# Mutating a minibinder against a bacterial glyoxalase-superfamily protein

The surface this binder covers has two parts. One is a stretch of strands and loops where polar side chains mix with a tryptophan and a cysteine. The other is helical and rich in methionine. Both belong to a putative bacterial 3-demethylubiquinone-9 3-methyltransferase of the glyoxalase superfamily.

Target sequence: MTTINPALLYGGNAEEALDYYSSIFDDSEVLSADRWGPGFDTPEGTLLAATIRIGSLTFTLINGYDAGFTDSVSFQVSCADQAEVDYFWDALTKDGEESQCGWLHDRFGMAWQIVPVQMPGFLGDPDPARAQAAMQAMMGMKKLVIADFESAMDAVGA

Starting binder sequence: MTDEELARARLVRTHSQQYAGWFVEGSGLPVDEVYEIFRDAFLDVMRERYGEDEVDDDLFDRFR

The binder has 64 residues, so every residue numbered above 64 here is the target's. The structures and binding effects are believable, but all are computed and none is measured.

Each step mutates the baseline, the best design up to that point. The first baseline is the starting binder, which has no reliable modelled position on the target.

## Step 1: Y19N and F38D

What happens when aromatic residues in binder helices 1 and 2 become small and polar?

Result: The design ranks lower and is dropped. Neither version docks convincingly, so contacts cannot explain the difference.

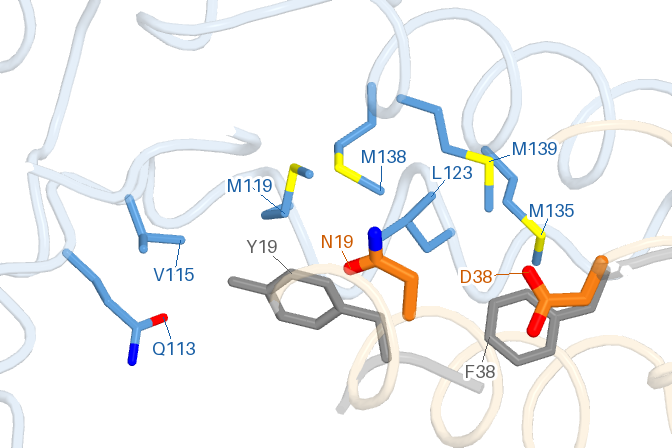
Y19N and F38D near target M119, L123 and M135, with old side chains gray, new ones orange and target residues blue. Only one of the repeated predictions is pictured each time, with dashes for its possible hydrogen bonds; the text goes by what most predictions agree on, which may be fewer bonds.

## Step 2: L11E and S27T

What do an acid at 11 and an extra methyl group at 27, both in helix 1, do?

Result: Predicted affinity increases greatly, and this becomes the baseline. A credible pose appears, in which E11 hydrogen-bonds to target S99 and lies against Q100, despite the like charge of nearby D71. T27 rests on P128. Glutamate plausibly suits the polar patch better than leucine, but the two mutations share the credit.

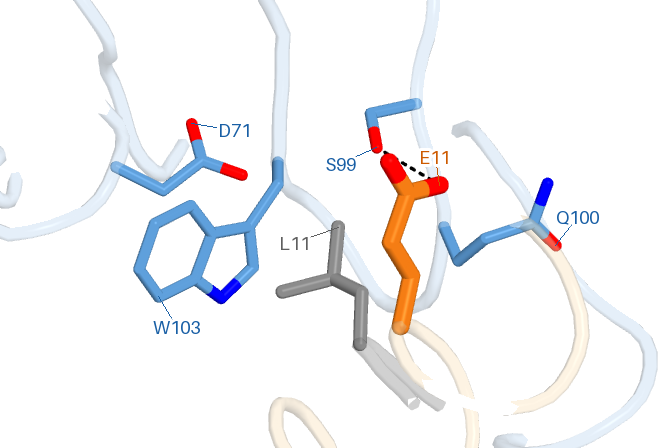
L11E beside target D71, S99 and Q100.

## Step 3: R8E and G26K

How does helix 1 respond to a reversed charge at 8 and a lysine at 26?

Result: The modelled interface deteriorates sharply, so the baseline stays. Position 8 only grazes Q100 either way. K26 presses against target G124, which glycine merely brushed, and binder T27 and L29 leave P128. Despite new contacts from H15 and S16, the lysine may be prying this end away.

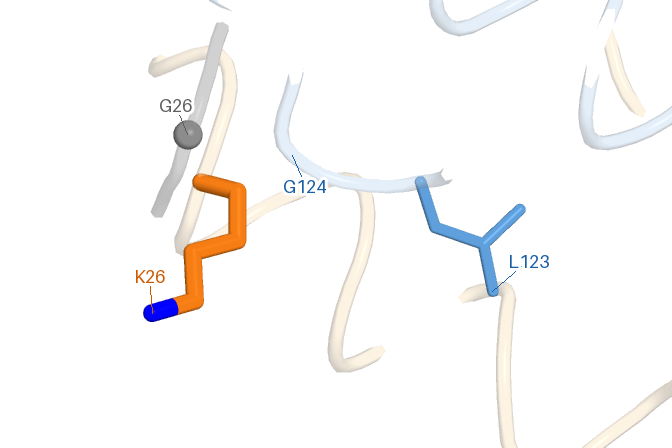
G26K with target L123 and G124.

## Step 4: S16A and Q18A

What follows from trimming two polar helix 1 residues to alanine?

Result: Predicted affinity is about unchanged, and the baseline stays. A16 adds M138 to the serine's contact with M139. A18 gives up hydrogen bonds to Q76 and Q113, while binder H15 and Y19 gain bonds to W103 and C101. Gains and losses may cancel.

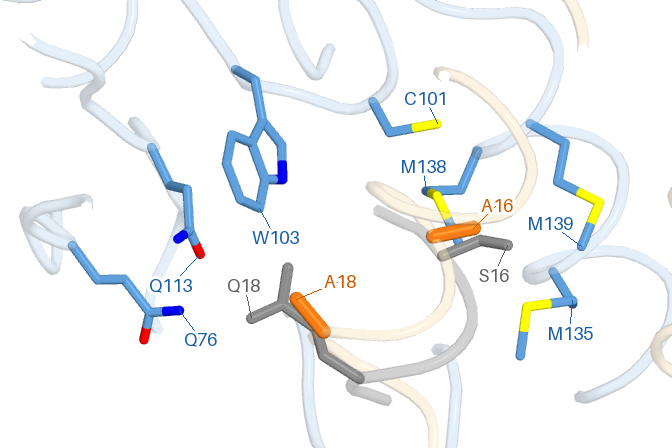
S16A and Q18A with target Q76, Q113, M138 and M139.

## Step 5: G26Y and F42M

What if helix 1 gains a ring at 26 while helix 2 loses one at 42?

Result: This design is predicted to bind far worse and is discarded. G26 previously skirted target G124 through P126, and F42 lay against M139. Now the binder has no dependable placement. Crowding at 26 could be responsible, though the loss of F42 may contribute.

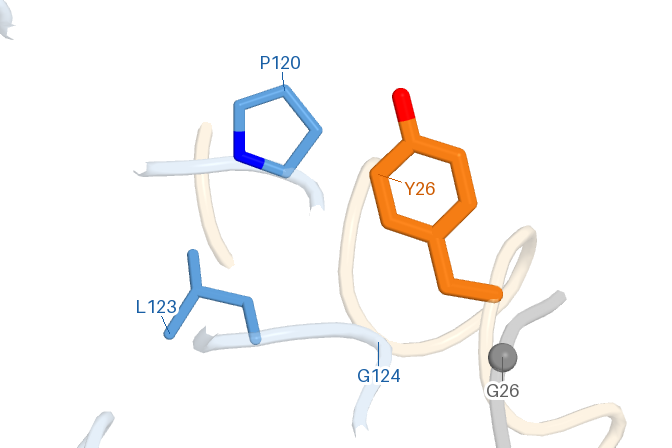
G26Y near target P120, L123 and G124.

## Step 6: S16W and R49Q

How do a tryptophan in helix 1 and a neutral amide in helix 2 fare?

Result: The pair ranks lower and is not kept. W16 reaches M135 and M138 as well as M139, but Q49 loses the arginine's hydrogen bond to Q100. That loss, or the strain of fitting a large ring, may outweigh the added contact.

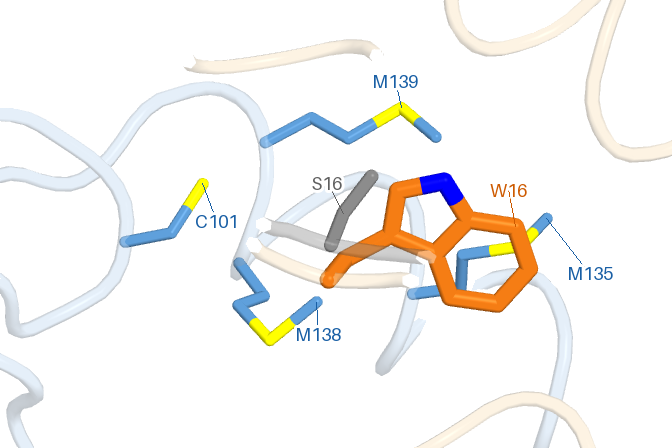
S16W among target M135, M138 and M139.

## Step 7: V12I and G26R

What comes of a slightly longer side chain at 12 and an arginine at 26, both in helix 1?

Result: Predicted affinity decreases steeply, leaving the baseline in place. I12 keeps the valine's partners, Q100 and M139. R26 pushes against P120 and G124, while binder F23 loses Q132, and T27 and L29 lose P128. The resemblance to step 3 casts suspicion on position 26.

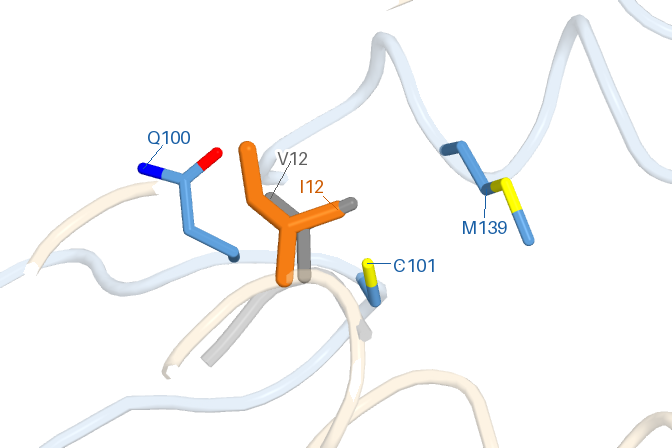
V12I with target Q100, C101 and M139.

## Step 8: T27S and F38L

What is the effect of conservative trims in both helices?

Result: The design ranks far lower and is set aside. S27 still meets P128 and L38 still meets M135, but binder F23 loses M135. Smaller side chains may support that cluster less well, although the contacts explain little of so large a fall.

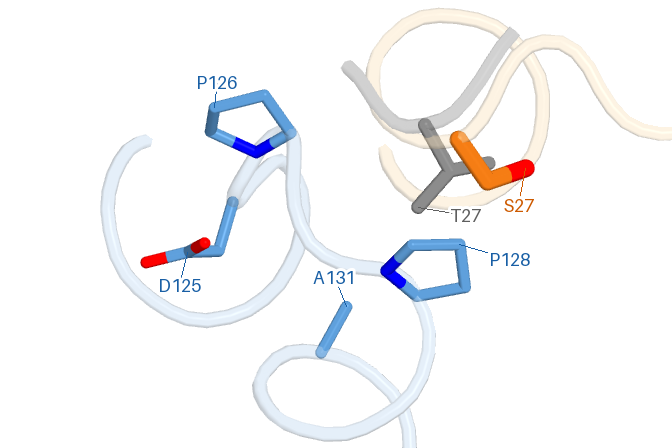
T27S beside target P126, P128 and A131.

## Step 9: R8F and E11G

What happens when two charged helix 1 residues become phenylalanine and glycine?

Result: The modelled interface deteriorates greatly, and the baseline holds. F8 sits more closely against Q100 than arginine did. G11 loses the hydrogen bond to S99 and most contact with Q100, and binder R49 also loses its bond to Q100. Glycine may additionally destabilize the helix.

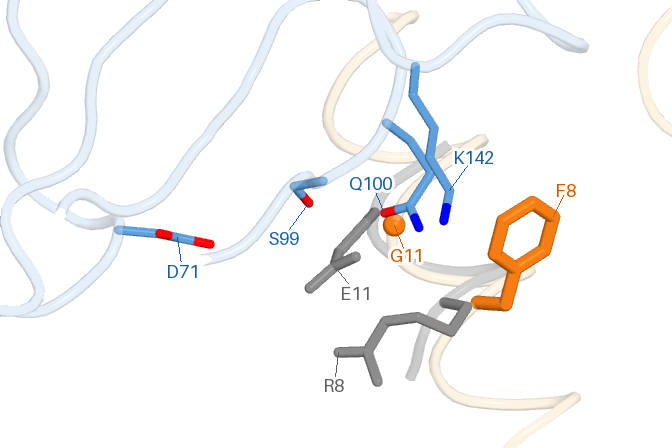
E11G and R8F with target D71, S99 and Q100.

## Step 10: S16L and L29F

How do larger hydrophobic residues fare at 16 in helix 1 and at 29 in the loop?

Result: The binder is predicted to bind much worse, so neither mutation stays. S16 touched M139 and L29 touched P128, but the variant cannot be placed with confidence. Overfilling either site is possible, with no contacts to say which.

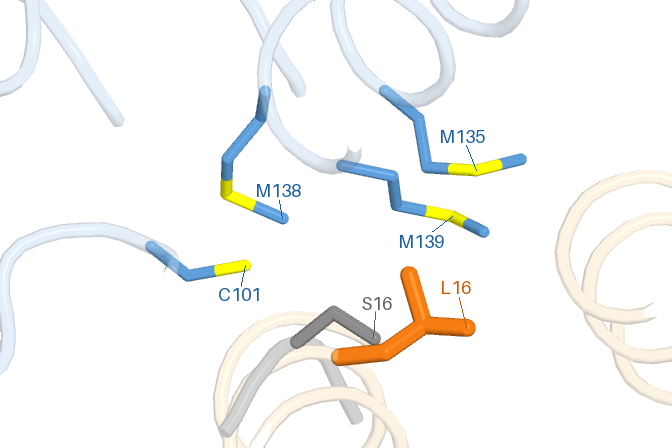
S16L near target M135, M138 and M139.

## Step 11: L29D and D44E

What do an acid in the loop and a longer acid in helix 2 change?

Result: Predicted affinity decreases, and the baseline remains. E44 reaches Q136, which aspartate only skimmed, but D29 nearly loses the leucine's contact with P128. A carboxylate is probably a poor partner for proline's nonpolar ring.

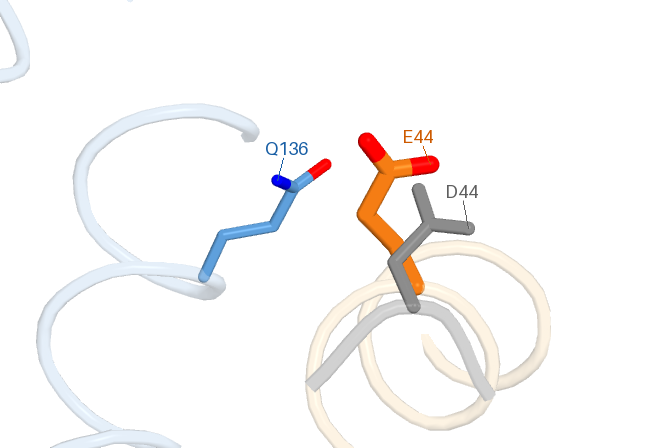
D44E beside target Q136.

## Step 12: H15F and V45Y

What if each helix receives a large aromatic residue?

Result: This variant ranks lower and is dropped. F15 keeps the histidine's contacts with C101 and W103 but cannot hydrogen-bond to the Q100 backbone. Y45 adds G140 to the valine's contact with M139, while binder R49 loses its bond to Q100. Nonpolar contact seems not to replace those bonds.

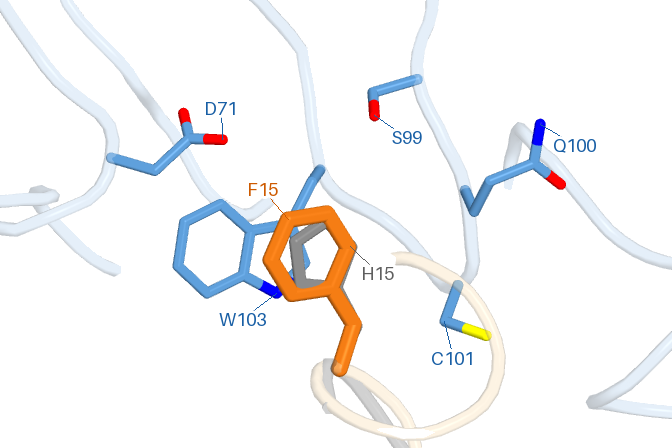
H15F with target Q100, C101 and W103.

## Step 13: E11N and G26R

How does helix 1 take a neutral amide at 11 together with an arginine at 26?

Result: Predicted affinity decreases drastically, and the baseline is retained. With no trustworthy pose, the former contacts of E11 with S99 and Q100 cannot be traced. G26R also appeared in step 7, so the asparagine need not be the cause.

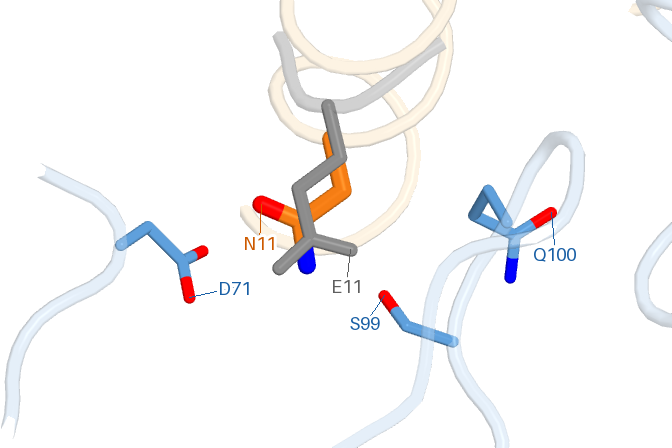
E11N near target D71, S99 and Q100.

## Step 14: Y19R and F38Q

What happens when these aromatics in helices 1 and 2 become long and polar?

Result: The design ranks about level, so the baseline stays. Y19 lay against M119, L123 and M138. R19 keeps L123 and hydrogen-bonds to Q113 and the C101 backbone, while Q38 retains only a faint touch of M135. The new bonds may offset the lost packing.

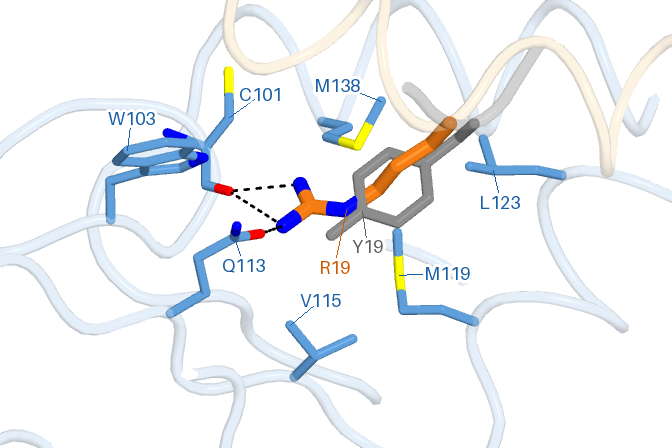
Y19R with target C101, Q113, M119 and L123.

## Step 15: E11R and F23W

What do a charge reversal and a larger ring in helix 1 bring?

Result: The variant is predicted to bind worse and is not adopted. R11 removes the like-charge pairing with D71 but forms no salt bridge, and it loses the S99 bond. W23 keeps the phenylalanine's contacts and adds a bond to the A131 backbone. Helix 2 gains contacts too, so the loss at 11 is the likelier explanation.

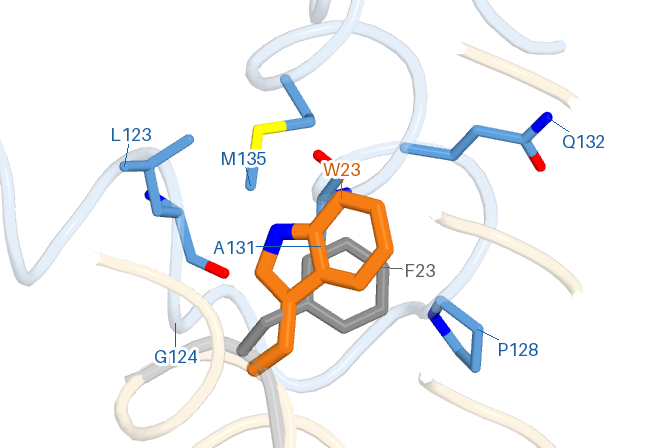
F23W with target A131, Q132 and M135.

## Step 16: F42W and V45E

How does helix 2 handle a larger ring and a new acid?

Result: Predicted affinity holds roughly steady, and the baseline is kept. Both positions still touch M139, and E45 adds G140. Elsewhere, binder H15 gains bonds to S99 and W103 while E11 loses contact with Q100, apparently an even trade.

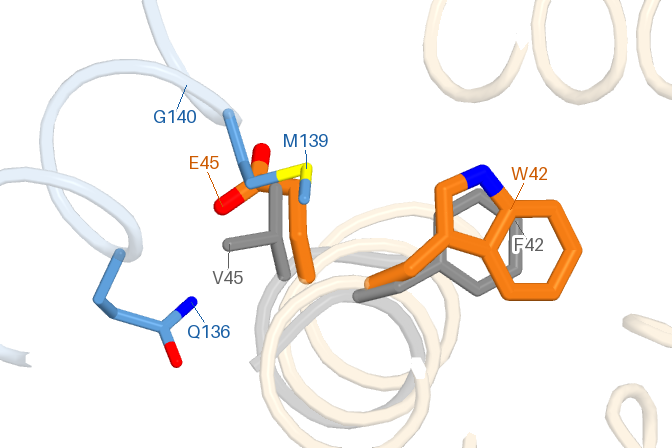
V45E and F42W with target M139 and G140.

## Step 17: S16Y and F38I

What follows from adding a ring in helix 1 and removing one from helix 2?

Result: The modelled interface deteriorates, so both mutations are dropped. Y16 adds M138 to the serine's M139 contact, and I38 still meets M135. The contacts show no clear cause, but every large residue tried at 16 has come with a decline.

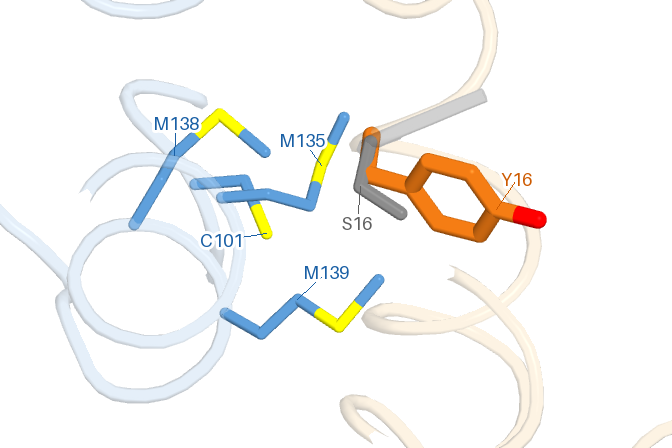
S16Y among target M135, M138 and M139.

## Step 18: H15K and Q18A

What do a lysine at 15 and an alanine at 18 do for helix 1?

Result: The design is predicted to bind better and becomes the baseline. K15 trades the histidine's bond to the Q100 backbone for a salt bridge with D71 and hydrogen bonds to S99 and, through its own backbone, W103. It takes over S99 from binder E11 and may ease the repulsion between E11 and D71.

A18 again loses its bonds to Q76 and Q113, Y19 bonds to the C101 backbone, and F23 and T27 lose Q132 and P128, respectively. Q18A was part of a neutral pair in step 4, which points toward the lysine without isolating it.

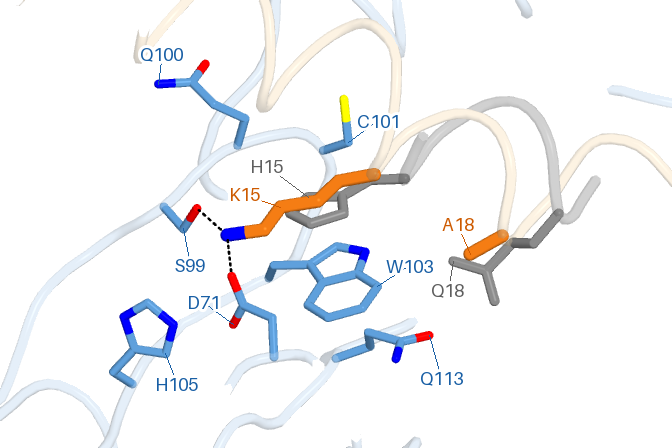
H15K and Q18A with target D71, Q76, S99, W103 and Q113.

## Step 19: A41L and D44A

What if helix 2 gains a leucine and loses an acid?

Result: The modelled interface improves, and both mutations are carried forward. A41 touched Q136 and M139, whereas L41 spans Q132, M135 and Q136, and binder F23 regains Q132. Position 44 only brushes Q136 either way. Leucine plausibly fills space along the target helix, though alanine may help by stabilizing the binder's own helix.

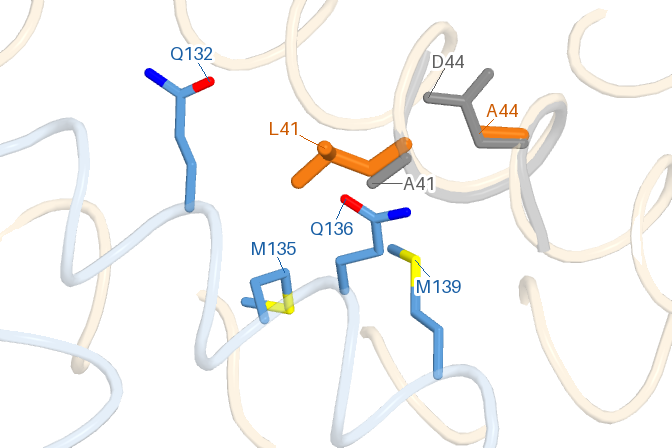
A41L and D44A with target Q132, M135 and Q136.

## The resulting design

The best design is that of step 19, carrying L11E, H15K, Q18A, S27T, A41L and D44A. It ranks far higher than the start and has a confidently predicted interface.

Final binder sequence: MTDEELARAREVRTKSQAYAGWFVEGTGLPVDEVYEIFRDLFLAVMRERYGEDEVDDDLFDRFR

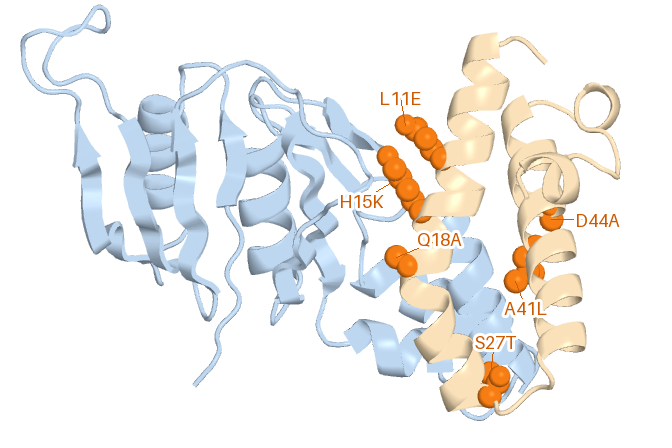
The final complex, with the target pale blue, the binder pale orange and side chains that differ from the start as orange spheres.

## What this target wants

At the polar patch, the predictions favor binder E11 against Q100, K15 pairing with D71 and S99, and R49 hydrogen-bonding to Q100. V12 links this patch to M139.

Along the target's helices they favor mostly aromatic and aliphatic side chains. Binder Y19 and W22 cover V115, M119 and L123, with Y19 also bonding to the C101 backbone. F23, F38 and L41 gather around M135, while I37 meets Q132 and V45 meets M139. There is some latitude, since the polar pair R19 and Q38 ranks level, as does W42 with E45.

The predictions also favor serine or alanine at 16, glycine at 26, and keeping T27 and L29. They argue against bulk at 16 or 26, an acid at 29, and losing the hydrogen bonds at 15 or 49. Because every mutation came with a partner, each of these preferences is an inference.